# Reading a nanobody's interface with the toxin RelE

Our target was RelE, the toxin of a bacterial addiction module. The site was a largely helical surface, bordered by strands, where hydrophobic side chains lay among charged and polar ones.

The target sequence: MYEIIISEKLSKKLIKLRKKNILQFNAIFKKAEEIQIDPQRYKNLRYPLNNLKRVHIDSHFVLLYSVDEETKTIILEDFIHHDFAY

The starting nanobody: EVQLVESGGRLVRTGGSLRLSCAASGDTFLKAAIGWFRQAPGKEREVVAEIVIRYGLAWHADFVKGRFTISRDNAKNTVYLQMNSLKPEDTAVYYCAATTANTALDDAEHWGQGTQVTVSS

The two are predicted to dock like this:
Amino acid sequence: MYEIIISEKLSKKLIKLRKKNILQFNAIFKKAEEIQIDPQRYKNLRYPLNNLKRVHIDSHFVLLYSVDEETKTIILEDFIHHDFAY
Amino acid sequence: EVQLVESGGRLVRTGGSLRLSCAASGDTFLKAAIGWFRQAPGKEREVVAEIVIRYGLAWHADFVKGRFTISRDNAKNTVYLQMNSLKPEDTAVYYCAATTANTALDDAEHWGQGTQVTVSS
Repeated sequence: MYEIIISEKLSKKLIKLRKKNILQFNAIFKKAEEIQIDPQRYKNLRYPLNNLKRVHIDSHFVLLYSVDEETKTIILEDFIHHDFAY
Repeated sequence: EVQLVESGGRLVRTGGSLRLSCAASGDTFLKAAIGWFRQAPGKEREVVAEIVIRYGLAWHADFVKGRFTISRDNAKNTVYLQMNSLKPEDTAVYYCAATTANTALDDAEHWGQGTQVTVSS
């Protein structure tokens, strides 16, 4: 099973979400558990961000993550509004 | 059911350091959010720090940021509070508390007995 690491950038956002919107916080980690089972399920972004994958959390927000196959690690990179995810 | 046991509280001098431990029993540790609260005499209990165990996601209250660090040791089912640069106003009973990671820590139903920290001038 892949390990999950959370970037410093996303960690700061998650701390705020846990306080202000625990439902969205919970949705992110429910999706993270799904990703842990099948990390390659979602498509990569285009070059030059082709190491990142994007998955919808809800109709407005996406979770960005990467997979390090050498270490079997999923890196949760960022959580951003859908309109700004290129 | 989870049970929590705090330890490590004692008398220390201003500027000193202390590490508190919160040992959790049961097999639900990885699903927990565990936090430290403190209560000084005549004051309301206040949250000091919190950690979501599975991911090591940690938060510290502003009044202790840079001085206190919450951490976990999943092999020992234990959460720590490293307390540095202690001040007399840090004198309190420190409690650990647990909830599921899906629930706010303020709604915690599992509490330890508390450990006394006293900081002398």

Both chains were numbered sequentially, without an antibody scheme, and every mutation was in the nanobody. The structures and binding effects you will meet were all computed, and none was checked by experiment.

Let us begin with the two binding loops that met the target. In CDR2, E50 formed a salt bridge with target R18, and V52 rested against the same arginine. Nanobody Y55 lay on target I4, I6 and F29, nanobody L57 on target S11, L14, I15 and F25, and nanobody W59 on target I15. In CDR3, A101 and T103 made backbone hydrogen bonds to target R18, and N102 made one to target N26.

## 1. Positions 50 and 57

The first design combined E to Q at position 50 with L to Y at position 57. Predicted affinity decreased sharply. Glutamine removed the charge that paired with target R18, while tyrosine put a large ring where leucine had fitted against target L14, I15 and F25. Either could have been responsible, and no reliable pose emerged.

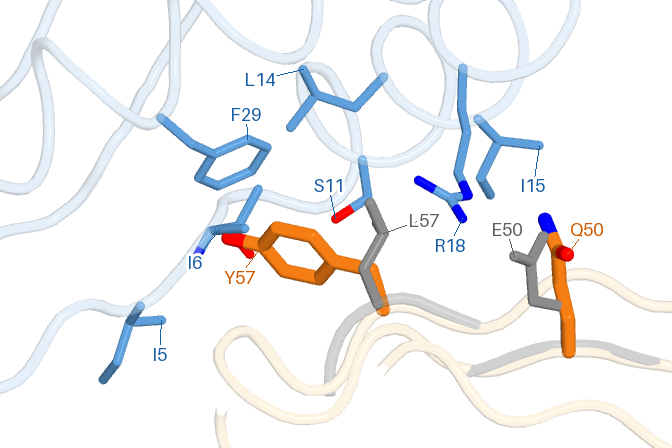
E to Q at position 50 and L to Y at position 57, overlaid on the earlier pose, with old side chains gray, new ones orange and target residues, including L14, I15 and R18, blue. Dashes in these pictures mark polar contacts in a single prediction; a bond that most other predictions lack is treated as absent in the text.

## 2. Position 102

N to P at position 102 scored far below the starting design. Asparagine had leaned on target N26 and made a backbone hydrogen bond to it. Proline restricts the backbone and lacks an amide hydrogen, so it may have distorted this part of CDR3, although its placement was too uncertain to tell.

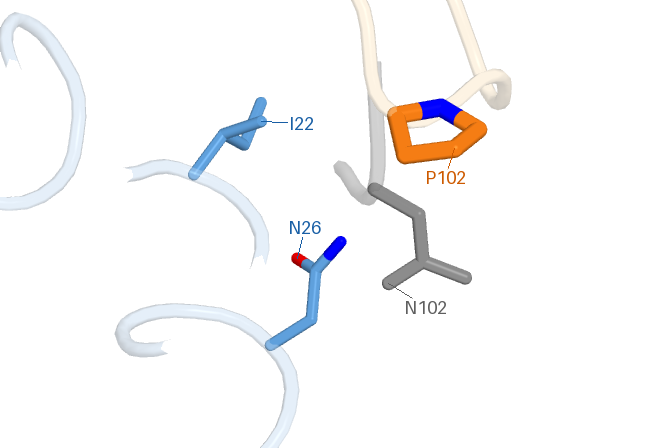
N to P at position 102, overlaid on the earlier pose beside target I22 and N26.

## 3. Position 52

V to I at position 52 left predicted affinity essentially unchanged. The larger side chain kept its contact with target R18 and reached target F25. There seemed to be room for another carbon but little reward, so valine stayed.

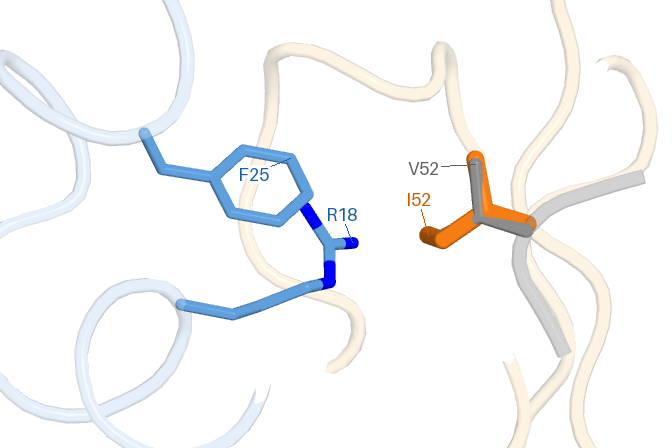
V to I at position 52, with target R18 and F25.

## 4. Position 55

Y to F at position 55 scored level with the starting design. Without its hydroxyl, the ring still met target I4, I6 and F29 and added A32, while nanobody R54 settled against target F29. The hydroxyl apparently mattered little, and the mutation was not kept.

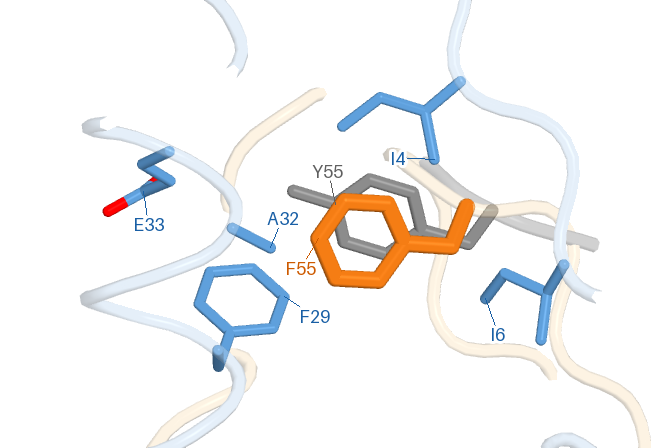
Y to F at position 55, with target I4, I6, F29 and A32.

## 5. Positions 104 and 105

Next came A to P at position 104 and L to I at position 105. Predicted affinity increased, making this the best design so far. Both CDR3 positions only grazed the target, before and after, but nanobody E50 gained a salt bridge to target K19. Proline might also have steadied the loop, though neither mutation was tested alone.

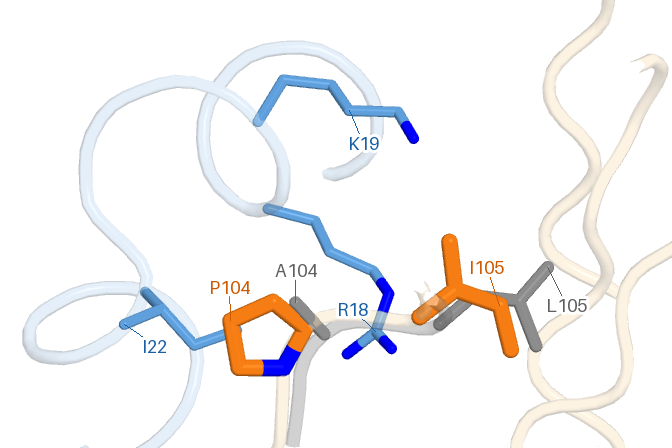
A to P at position 104 and L to I at position 105, with target R18, K19 and I22.

## 6. Position 59

On that new background, W to P at position 59 was strongly disfavored by the calculation. Tryptophan had covered target I15 and K19. Proline reached only I15, and the bridge from nanobody E50 to target K19 disappeared. Lost surface and a constrained backbone were both plausible costs.

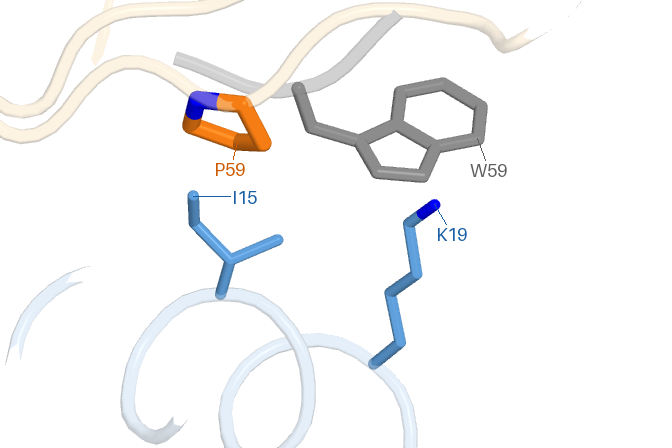
W to P at position 59, with target I15 and K19.

## 7. Position 55

Y to L at position 55 scored above the best design so far and was carried forward. Leucine retained target I4, I6 and F29 and added F25. Its neighbors engaged too: nanobody V52 met target F25 and F29, and nanobody R54 met F29. A branched side chain probably let the loop nestle in better than either ring had, even though nanobody E50 lost its bridge to target K19.

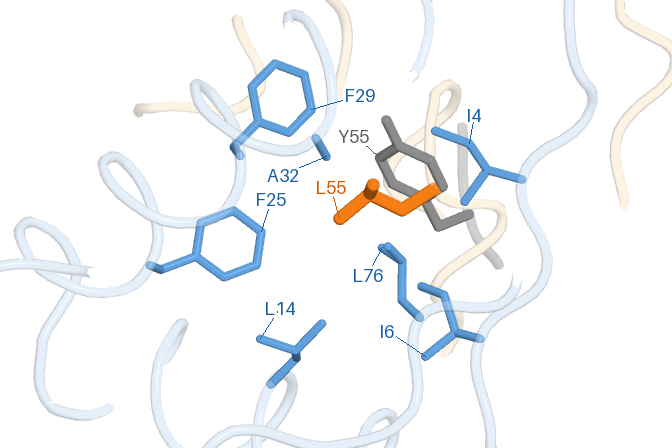
Y to L at position 55, with target I4, I6, F25 and F29.

## 8. Positions 55 and 57

L to A at position 55, together with L to V at position 57, had a large negative predicted effect. The two leucines had covered a hydrophobic patch including target I6, L14, I15, F25 and F29. Shorter side chains presumably could not span it, and no dependable binding arrangement was found.

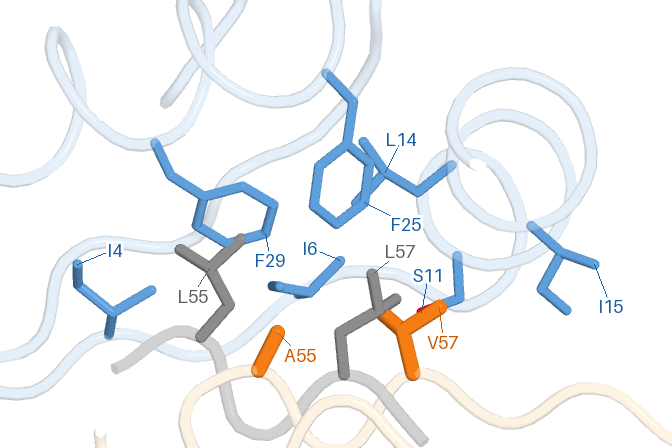
L to A at position 55 and L to V at position 57, with target I6, L14, F25 and F29.

## 9. Positions 50 and 54

With E to Y at position 50 and R to T at position 54, predicted affinity decreased steeply. Nanobody E50 had paired with target R18, while nanobody R54 had a salt bridge to target E33 and a hydrogen bond to Q36. Both charges went at once, and the uncertain pose could not reveal which mutation cost more.

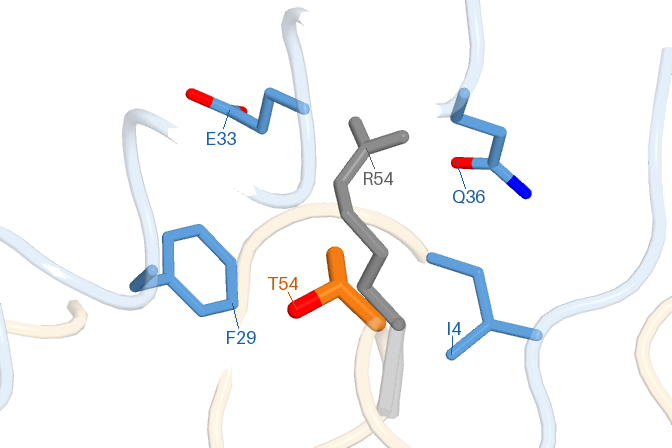
R to T at position 54, overlaid on the earlier pose near target F29, E33 and Q36.

## 10. Position 54

R to L at position 54 was neutral in the calculation and was not adopted here. Leucine gave up the polar bonds to target E33 and Q36 and lay against I4, F29, A32 and E33, while nanobody L55 lost touch with target I4. Hydrophobic contact seemed to compensate for the missing salt bridge.

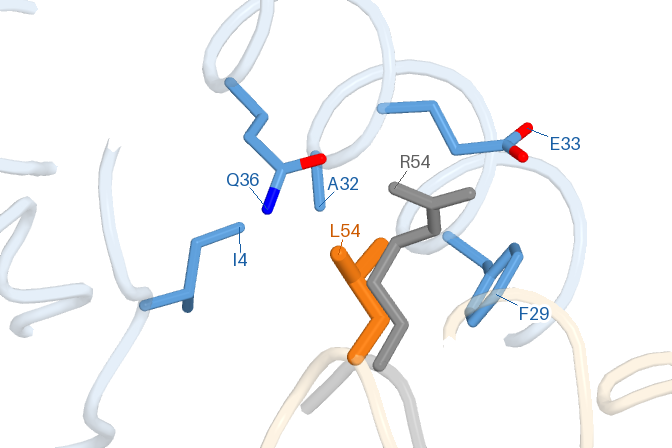
R to L at position 54, with target I4, F29, A32, E33 and Q36.

## 11. Positions 31 and 55

K to I at position 31 with L to Y at position 55 scored far below the best design so far. In CDR1, lysine had brushed target E33, and isoleucine found no lasting partner. Tyrosine lost target F25, nanobody V52 and R54 left target F29, and nanobody A101 lost its bond to target R18. This echoed design 7 in reverse, though position 31 may have contributed.

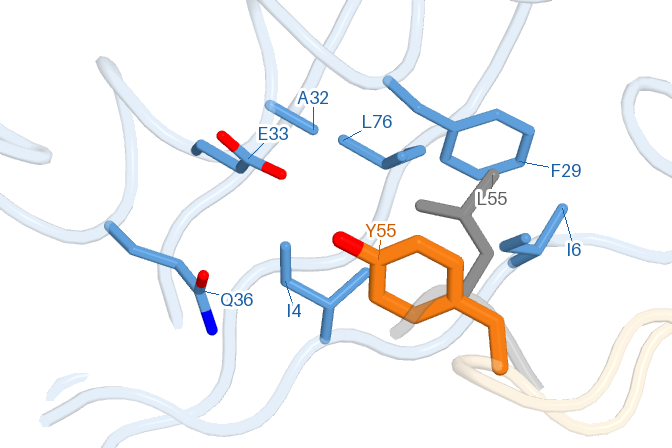
L to Y at position 55, with target I4, I6 and F29.

## 12. Positions 54 and 102

This design paired R to L at position 54 with N to L at position 102. The calculation favored it, and both mutations were carried forward. Nanobody L54 behaved as in design 10. Nanobody L102 preserved the backbone bond and contact with target N26 while extending onto F29 and K30. Because L54 alone had been neutral, the gain probably came from L102, by itself or in combination.

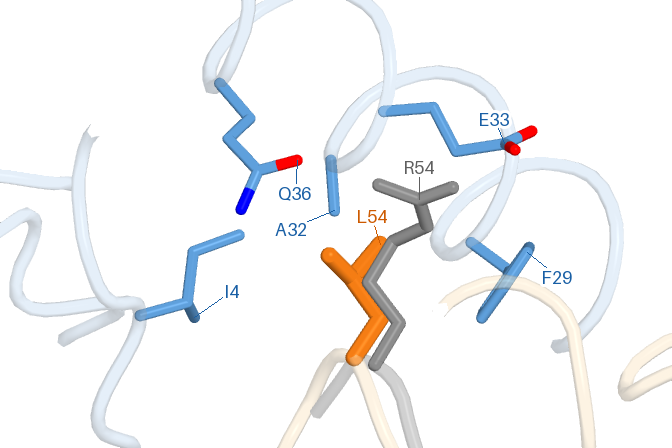
R to L at position 54, with target I4, F29, A32 and E33.

## 13. Positions 52 and 102

For V to P at position 52 plus L to F at position 102, the predicted effect was strongly negative. Valine had touched target R18, F25 and F29, and leucine target N26, F29 and K30. Proline may have bent CDR2, or phenylalanine crowded the helix, but there was no trustworthy pose to inspect.

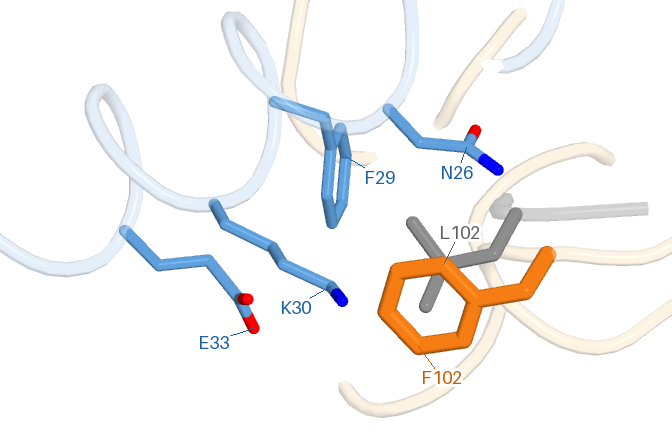
L to F at position 102, overlaid on the earlier pose near target N26, F29 and K30.

## 14. Positions 31 and 101

K to I at position 31 and A to E at position 101 together decreased predicted affinity. Alanine had touched target F29 and made a backbone bond to R18, whereas neither new residue held a stable contact. Nanobody E50 and V52 lost packing against target R18, and nanobody R72 gained bonds to target E3 and I4. That suggested a shifted pose whose new contacts did not repay the losses.

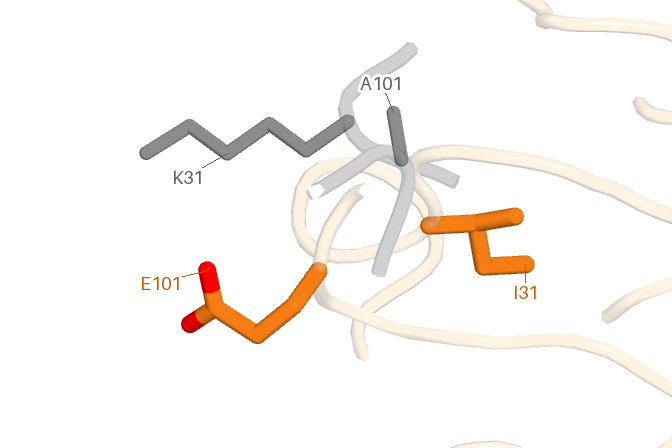
K to I at position 31 and A to E at position 101, with the old binder overlaid on the new pose and no target residue near enough to draw.

## 15. Positions 54 and 55

L to I at position 54 with L to R at position 55 was heavily disfavored by the calculation. Both leucines had lain against target F29, and L55 also met target I6 and F25. Burying a charge there would probably be costly, but the pose was unresolved, and isoleucine's different branching could also have mattered.

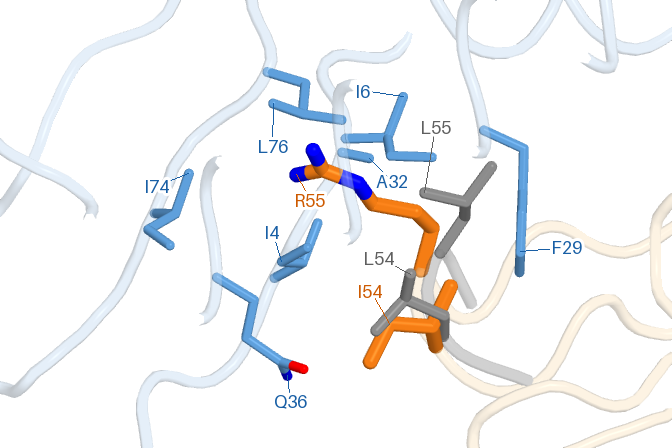
L to I at position 54 and L to R at position 55, overlaid on the earlier pose near target I4, I6 and F29.

## 16. Positions 33 and 57

Then came A to Q at position 33 and L to E at position 57. Predicted affinity decreased greatly, and no convincing complex formed in the model. Glutamate brought a charge where leucine had met target L14, I15 and F25, a likely mismatch. Glutamine might also have crowded target R18, which alanine had only skimmed.

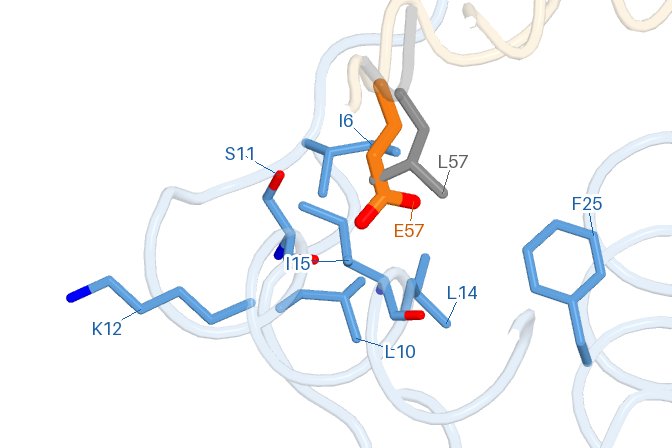
L to E at position 57, overlaid on the earlier pose near target L14, I15 and F25.

## 17. Position 54

L to M at position 54 made no appreciable difference to predicted affinity. Methionine met target I4, F29, A32 and E33, just as leucine had. This position appeared to accept several side chains with a substantial hydrocarbon portion, and leucine remained.

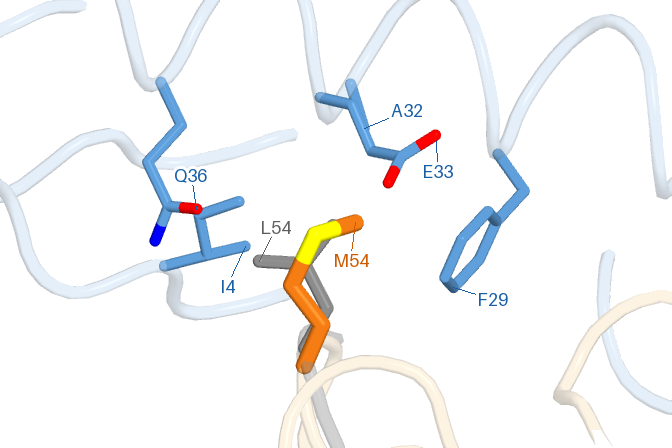
L to M at position 54, with target I4, F29, A32 and E33.

## 18. Position 52

V to E at position 52 scored far below the best design so far. Of valine's target partners, R18, F25 and F29, glutamate retained only F29, and nanobody E50, L55 and W59 each lost packing too. You might have expected a salt bridge to target R18, but none appeared. The neighboring aromatic rings probably made this a poor home for a charge.

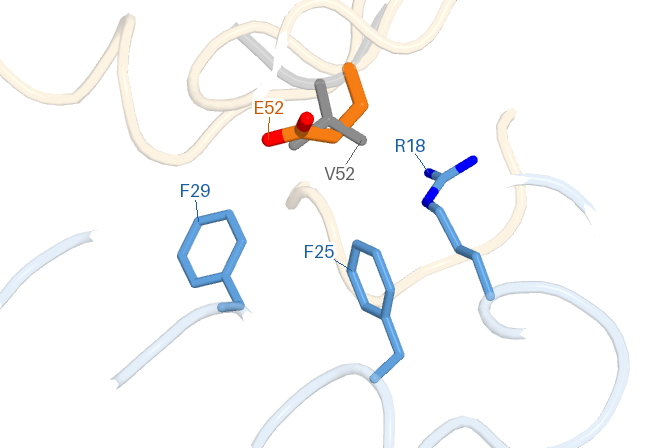
V to E at position 52, with target R18, F25 and F29.

## 19. Positions 31 and 102

K to I at position 31 with L to T at position 102 had a negative predicted effect. Threonine still touched target N26 but lost the backbone bond and the reach to F29 and K30. Isoleucine again made no lasting contact. Every design containing it had scored lower, but it was never tried alone, so its share remained unknown.

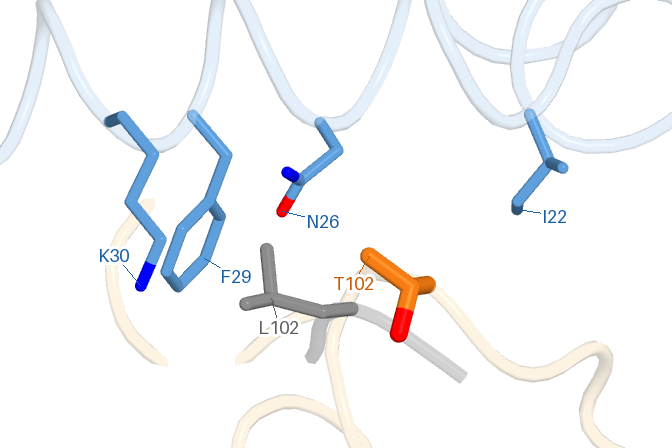
L to T at position 102, with target N26, F29 and K30.

## What the predictions favored

The best design overall was design 12, which scored far above the start and had a confidently modeled interface. It carried R to L at position 54, Y to L at position 55, N to L at position 102, A to P at position 104 and L to I at position 105.

Its sequence: EVQLVESGGRLVRTGGSLRLSCAASGDTFLKAAIGWFRQAPGKEREVVAEIVILLGLAWHADFVKGRFTISRDNAKNTVYLQMNSLKPEDTAVYYCAATTALTPIDDAEHWGQGTQVTVSS

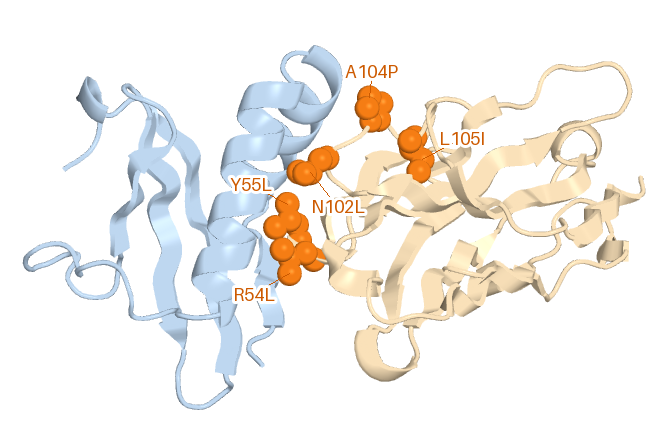
The final complex, with the target pale blue, the nanobody pale orange and side chains that differ from the start as orange spheres.

So what did RelE want from a binder? The predictions favored well-fitted aliphatic side chains around target F25 and F29: valine at nanobody position 52, where isoleucine was tolerated, and leucines at 55, 57 and 102. Position 55 preferred leucine to an aromatic ring, while position 54 accepted arginine, leucine or methionine. Nanobody W59 supplied a broad cover for target I15 and K19, and nanobody P104 and I105 were favored as a pair despite scant contact.

The polar anchors of the favored design were target R18, held by a salt bridge from nanobody E50 and backbone bonds from A101 and T103, and target N26, held by a backbone bond from nanobody L102.

The clearest things to avoid, each tested alone, were proline at nanobody position 59 or 102 and glutamate at 52. Paired mutations also argued, less directly, against charging or shrinking positions 55 and 57 and against replacing nanobody E50 or A101. Overall, the predictions favored extending snug hydrophobic contact while keeping those polar anchors in place.